User: The target is YoeB, a putative mRNA interferase from Mucilaginibacter: MEVIYRIIFYKEAQKDIEHWQKSGNKQAIKKISDIVEALQRNPYSKSPGDPEKLKYTDGYSRRIDRKNRITYEINDMAKEVIIFSMRGHYDDK

The starting binder is a nanobody: QVQLQESGGGLVQAGGSLRLSCAASGNSSDIDNIGWYRQAPGKEREFVAAILVLDMKYYADSVKGRFTISRDNAKNTVYLQMNSLKPEDTAVYYCASQSSGYWGQGTQVTVSS

Where does it sit?

Advisor: Against a target strand around Arg6 to Phe9 and the neighboring helices. Every structure and outcome here is a computed prediction, not an assay result. Numbering runs sequentially along each chain, with no antibody scheme.

The binder's CDR2 residues Val53, Leu54, Met56 and Tyr58 cover a largely hydrophobic surface that includes target Phe9, Ile17, Trp20, Ile32 and Val36. In CDR3, Gln98 makes a backbone hydrogen bond to target Arg6. Each trial edits the best design so far, the template.

User: The first trial changes Gly101 to Asp in CDR3. Would swapping the template for this variant improve predicted binding?

Advisor: No, it's a setback. Gly101 only grazes target Arg6, and although an acid could in principle pair with arginine, the variant finds no reliable pose. The loop may need glycine's flexibility or small size.

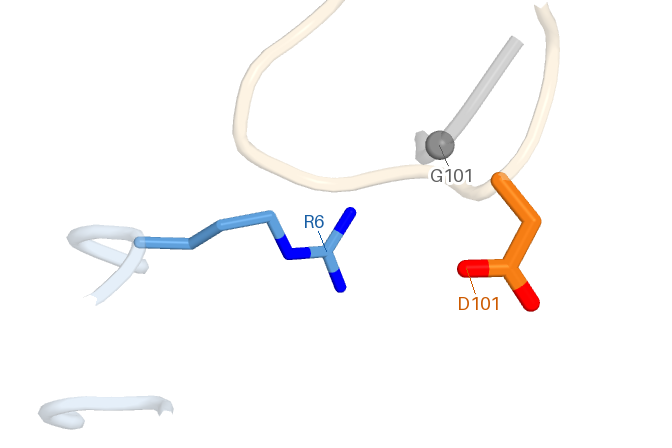
Gly101 to Asp on the template's pose near target Arg6, with old side chains gray, new ones orange and target residues blue. The close-ups each come from a single predicted structure, whose polar contacts are dashed; the discussion ignores those that don't recur across predictions.

User: Would Asn33 to Asp in CDR1, with Leu52 to Val and Tyr58 to His in CDR2, be expected to mature affinity?

Advisor: No, predicted affinity erodes. In the template, Asn33 rests on target Phe9, Leu52 skims Val36 and Gln40, and Tyr58 lies across Val36, Glu37 and Gln40 while hydrogen-bonding to the Ser33 backbone. The variant has no dependable pose, and the edits can't be judged separately.

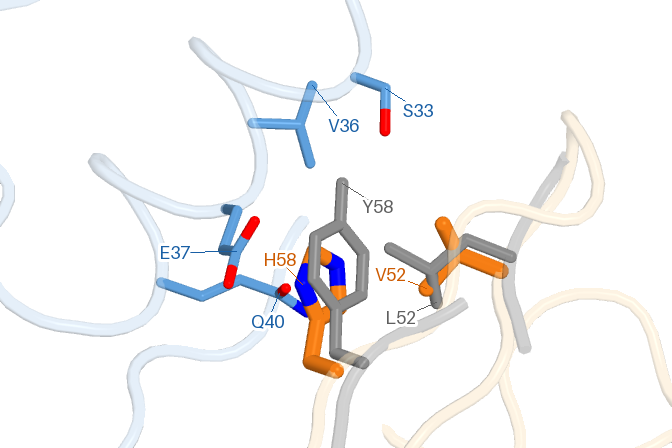
Tyr58 to His and Leu52 to Val, with target Ser33, Val36, Glu37 and Gln40.

User: If a variant with Leu52 to Ala, Tyr59 to Lys and Ser99 to Leu were built, would it beat the template?

Advisor: Probably not; it's predicted to fall short, with no clear placement. All three original residues touch the target only lightly, Tyr59 at Arg41 and Ser99 at Arg6. Lysine beside arginine could be repulsive, but this trial doesn't isolate that.

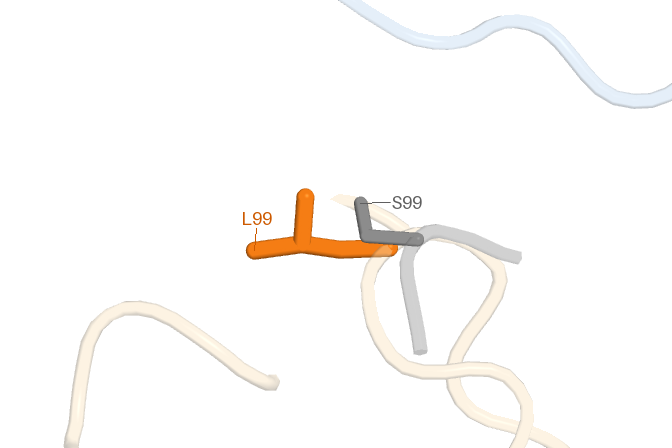
Ser99 to Leu, overlaid on the template's pose.

User: How would you describe the impact of Ser99 to Asn, in CDR3, on binding?

Advisor: Positive, by the prediction, and this becomes the template. Where serine brushes target Arg6, asparagine brushes Ile7, Ile8, Phe9 and Gln14. Its longer amide side chain may suit the strand's edge, though such faint contacts don't settle the reason.

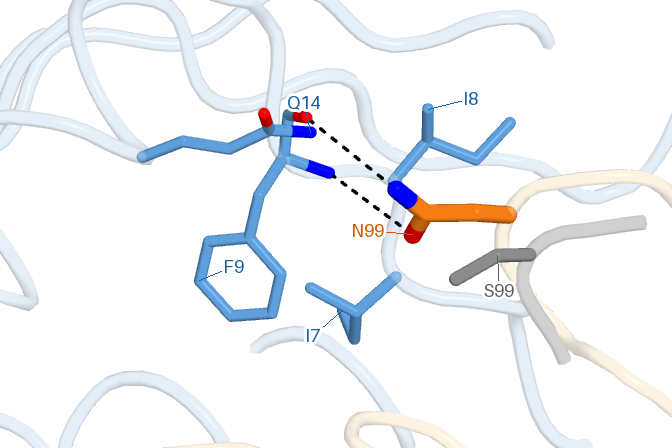
Ser99 to Asn, with target Ile7, Ile8, Phe9 and Gln14.

User: Does a variant with Leu54 to Asp, Tyr59 to Pro and Gly101 to Glu retain less predicted affinity than the template?

Advisor: Yes, far less, and its pose is unresolved. Leu54 normally nestles among target Ile17, Trp20, Gln21 and Ile32, where burying a charge would plausibly be costly. Proline's rigidity or the loss of glycine could also contribute.

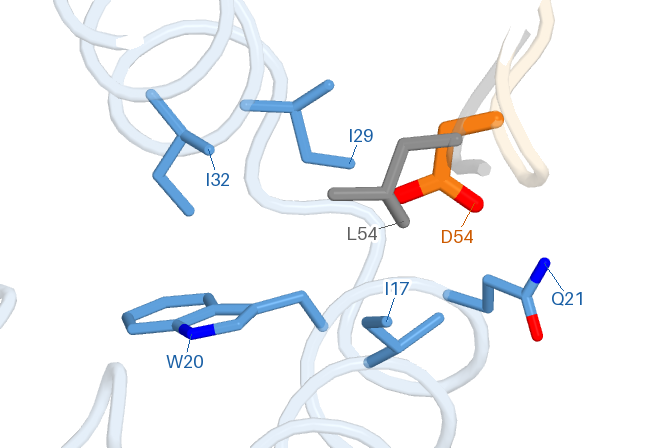
Leu54 to Asp on the template's pose, with target Ile17, Trp20, Gln21 and Ile32.

User: Take Ser29 to Phe and Asn33 to Ser in CDR1, plus Gln98 to Glu. Is predicted affinity lost or gained?

Advisor: It's gained, and all three edits carry forward. Ser29 has no lasting contact, whereas Phe29 lays its ring on target Tyr10 and Gln14. The binder's smaller Ser33 eases off target Phe9, which Leu52 now meets. Glu98 gives up glutamine's hydrogen bond to the Ile7 backbone, but keeps the backbone bond to Arg6 and leans against that oppositely charged residue. No edit can take sole credit.

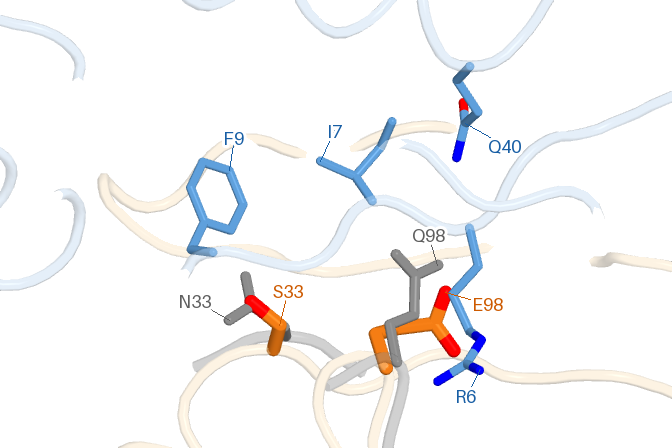
Gln98 to Glu and Asn33 to Ser, with target Arg6, Ile7, Phe9 and Gln40.

User: Would replacing the template with its Glu98 to Trp variant improve modelled binding?

Advisor: No, it's a large setback. Glu98 lies along target Arg6, bonded through the backbone, and with tryptophan no convincing pose emerges. The bulky ring may not fit so close to the strand.

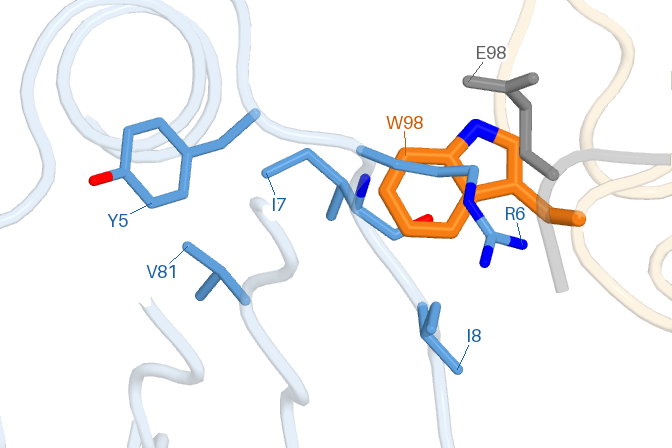
Glu98 to Trp on the template's pose, with target Tyr5, Arg6, Ile7 and Ile8.

User: Would Asn99 to Gln count as an affinity-maturing edit?

Advisor: No, predicted affinity stays about flat, so Asn99 remains. In this template it hydrogen-bonds to the backbone of target Phe9, and glutamine does the same, suggesting either amide serves. Leu52 loses contact with target Phe9, and Leu54 with Ile32, at no evident cost.

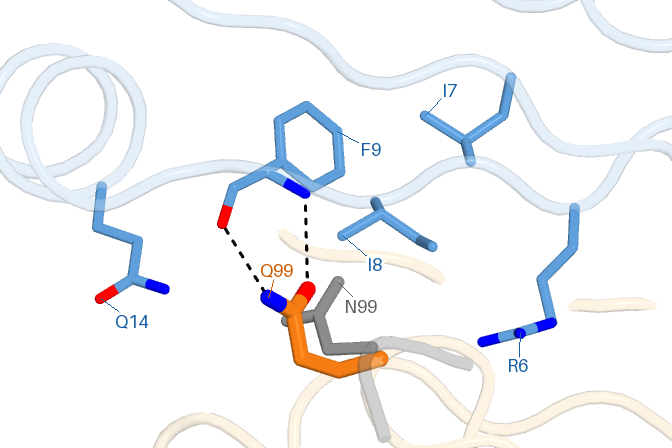
Asn99 to Gln, with target Arg6, Ile7, Ile8, Phe9 and Gln14.

User: Would a Gly101 to Ser variant bind better than the template?

Advisor: Probably not; it's predicted to fall far short, without a settled pose. Glycine's slight touch on target Arg6 hardly explains this. Since small, neutral serine loses as aspartate does, the loop's shape may depend on having no side chain here.

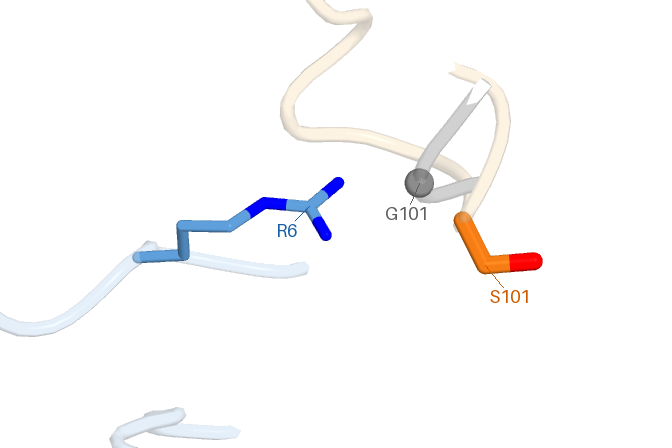
Gly101 to Ser, with target Arg6.

User: What impact does Ser97 to Pro, in CDR3, have on binding?

Advisor: Strongly negative, in the prediction. Ser97 scarcely reaches target Arg6, yet the variant can't be placed reliably. Proline restricts the backbone and removes its amide hydrogen, which might distort the loop next to Glu98.

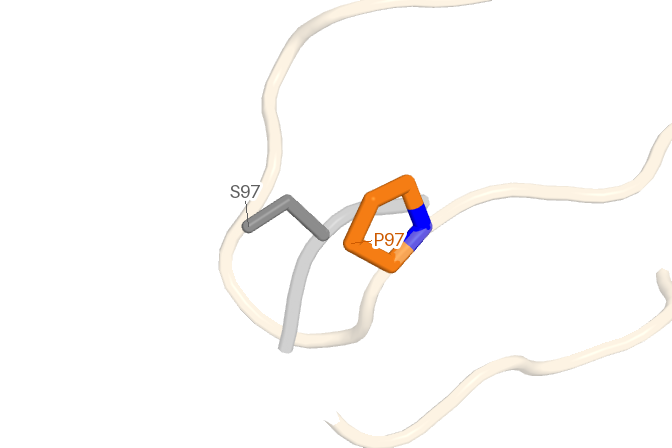
Ser97 to Pro on the binder.

User: Does Tyr58 to Val leave less predicted affinity than the template has?

Advisor: Yes, much less. Tyr58 hydrogen-bonds to target Ser33, including its backbone, and covers Val36, Glu37 and Gln40. Valine gives no trustworthy pose, perhaps because it's too short to reach that helix.

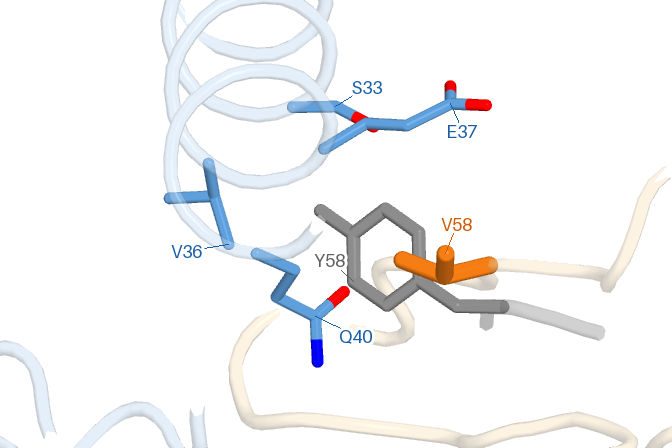
Tyr58 to Val, with target Ser33, Val36, Glu37 and Gln40.

User: Does Tyr58 to Leu lose or gain predicted affinity?

Advisor: It gains a great deal and becomes the template. Leucine keeps contact with target Glu37 and Gln40 while giving up Val36 and the hydrogen bonds to Ser33, so those bonds appear dispensable. Elsewhere, Phe29 gains contact with target Lys11, framework Phe47 meets Gln40, and framework Lys64 forms a salt bridge with Glu37, though Leu54 leaves Ile32. Longer than valine and less bulky than tyrosine, leucine may let the binder settle more snugly.

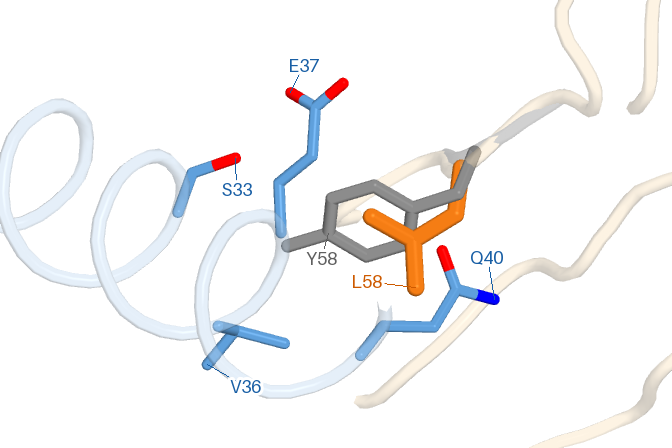
Tyr58 to Leu, with target Ser33, Val36, Glu37 and Gln40.

User: Would Phe29 to Trp, Leu54 to Val and Leu58 to Gln together improve predicted binding?

Advisor: No, they're a major setback, leaving the pose uncertain. Phe29 now spans target Phe9, Tyr10, Lys11, Gln14 and Ile17, while Leu54 sits on Ile17, Trp20 and Gln21. A larger ring there at 29, a shorter side chain at 54 or a polar one at 58 could each spoil the fit.

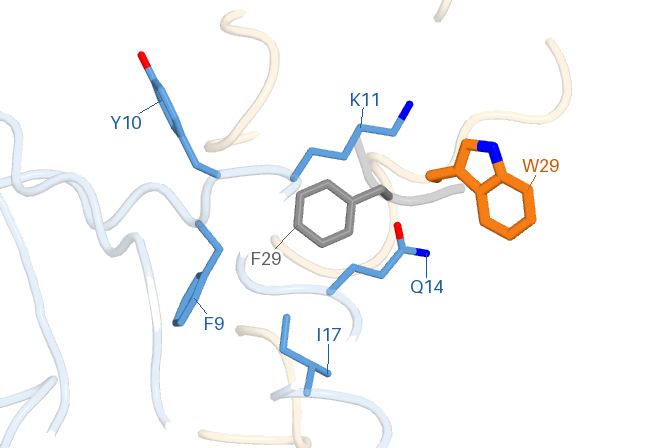
Phe29 to Trp on the template's pose, with target Phe9, Tyr10, Lys11, Gln14 and Ile17.

User: Would Phe29 to Asp, Leu54 to Ala and Leu58 to Val mature affinity?

Advisor: No, predicted affinity erodes sharply, and no firm pose results. All three edits strip nonpolar surface from residues that press on the target. Valine at 58 also loses as a single edit from tyrosine, but its share here is unknown.

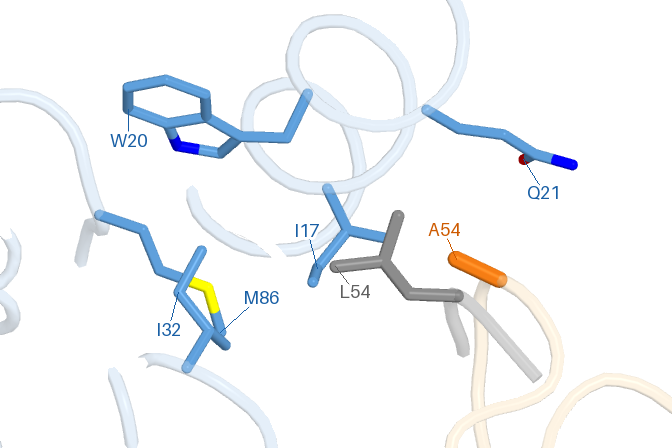
Leu54 to Ala, with target Ile17, Trp20, Gln21, Ile32 and Met86.

User: If Ser97 to Gln were built, would it beat the template?

Advisor: Probably not; it's predicted to trail badly. Serine's faint touch on target Arg6 gives way to no consistent contact, and the binder adopts a different pose. That suggests an indirect effect, perhaps crowding within CDR3.

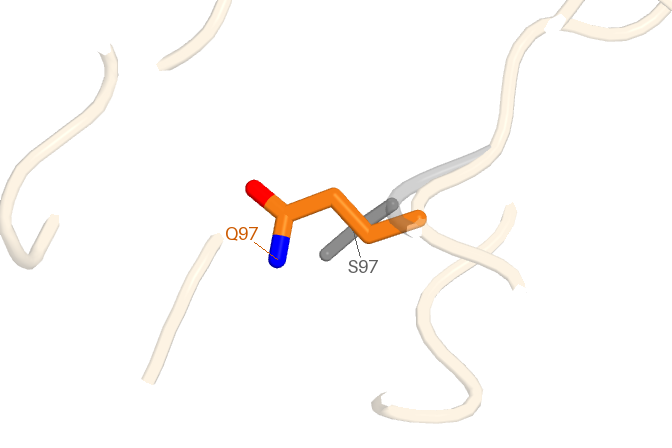
Ser97 to Gln, with the old binder overlaid on the new pose.

User: How would you describe the impact of Glu98 to Val?

Advisor: Very negative, as modelled, with no credible pose. Glutamate's bond to target Arg6 uses the backbone, yet its side chain evidently matters too. Short, branched valine offers neither the reach nor the polarity to lie along arginine, which may explain the loss.

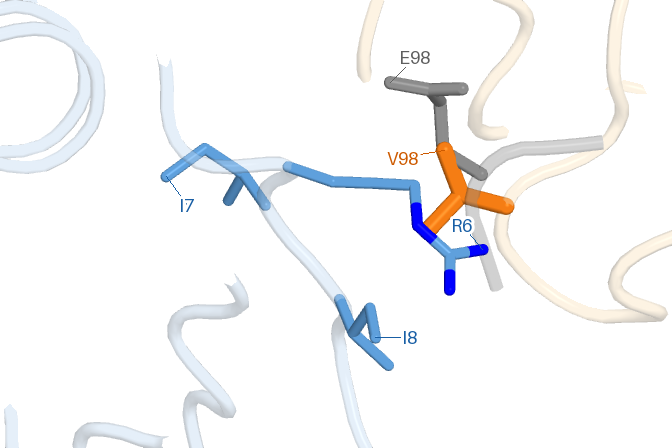
Glu98 to Val on the template's pose, with target Arg6, Ile7 and Ile8.

User: Does the Ser97 to His variant retain less predicted affinity?

Advisor: Yes, far less. Histidine makes no stable contact in place of serine's brush with target Arg6. Leu54 gains target Ile32 and Asn99 gains Ile8, but Phe29 comes away from Phe9, Tyr10 and Lys11. Extra bulk at 97 seems to disturb contacts beyond its own loop.

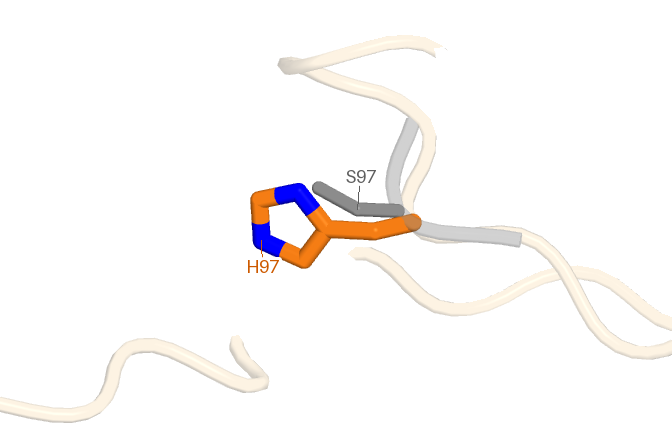
Ser97 to His on the binder.

User: With Val53 to Pro, Glu98 to Arg and Asn99 to Gln, is predicted affinity lost or gained?

Advisor: Much is lost. Pro53 keeps valine's contacts with target Phe9 and Ile17, and Gln99 keeps the bond to the Phe9 backbone while adding contact with Ile8. Arg98 holds on to Arg6 and even adds hydrogen bonds to Gln40 and the Tyr5 backbone. However, Phe29 loses target Tyr10 and Lys11, and Phe47 loses Gln40. Gln99 alone is neutral on an earlier template, so suspicion falls on proline or on placing arginine against arginine.

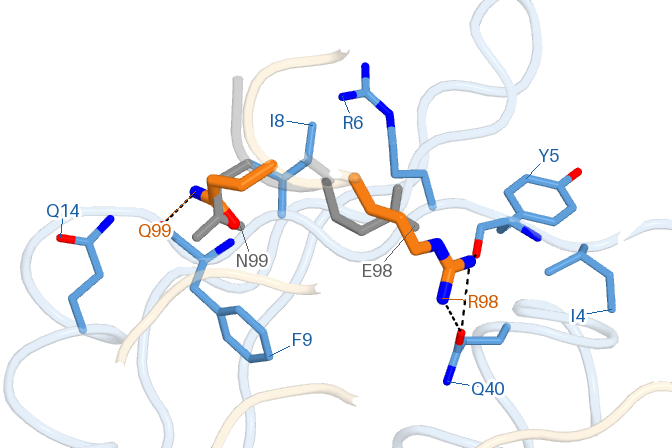
Glu98 to Arg and Asn99 to Gln, with target Tyr5, Arg6, Ile8, Phe9 and Gln40.

User: Would changing the binder's Ser33 to Trp improve predicted binding?

Advisor: No, it's a severe setback, and the pose is undetermined. Serine just skims target Phe9, which neighboring binder residues already surround, so there may be no room for tryptophan.

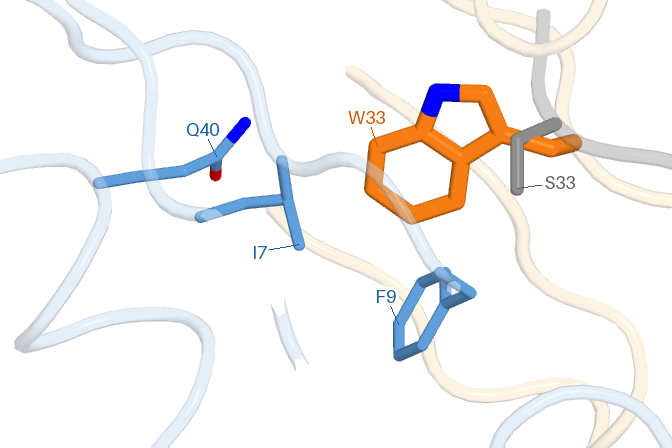
Binder Ser33 to Trp, with target Ile7, Phe9 and Gln40.

User: Which design is best overall?

Advisor: The template carrying Ser29 to Phe, Asn33 to Ser, Tyr58 to Leu, Gln98 to Glu and Ser99 to Asn. It's predicted to bind far better than the start, with a confidently modelled interface.

Its sequence is: QVQLQESGGGLVQAGGSLRLSCAASGNSFDIDSIGWYRQAPGKEREFVAAILVLDMKLYADSVKGRFTISRDNAKNTVYLQMNSLKPEDTAVYYCASENSGYWGQGTQVTVSS

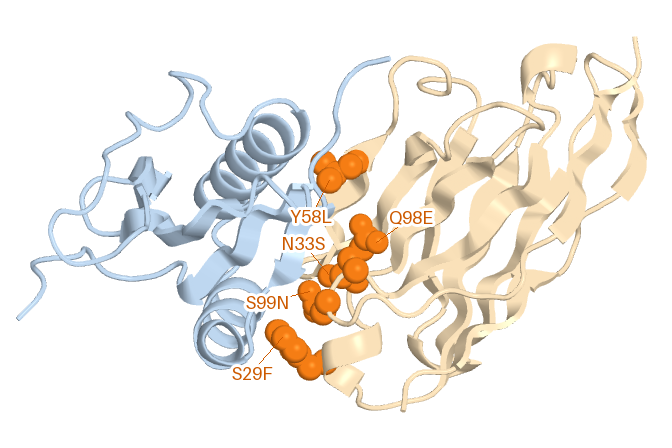
The final complex, with the target pale blue, the binder pale orange and side chains that differ from the start as orange spheres.

User: What does this target want from a binder?

Advisor: The predictions favor nonpolar cover around target Phe9 and the adjacent helices. The binder supplies it through Phe29, Leu52, Val53, Leu54 and Met56, although none of these is tested alone. At 58, against target Glu37 and Gln40, they favor leucine over both tyrosine and valine. The framework adds Phe47 on target Ile4 and Gln40, and salt bridges from Lys64 to target Glu37 and from Asp61 to target Arg41.

Along the target strand, they favor a long, polar side chain such as glutamate at 98 beside Arg6, and an amide at 99 to bond with the Phe9 backbone. Small residues fare best at binder positions 33, 97 and 101, even though they hardly touch the target.

The predictions argue against tryptophan at 33 or 98, valine at 58 or 98, proline or larger residues at 97, and replacing Gly101. Combined edits also caution, less firmly, against shortening or charging Leu54 and against arginine at 98.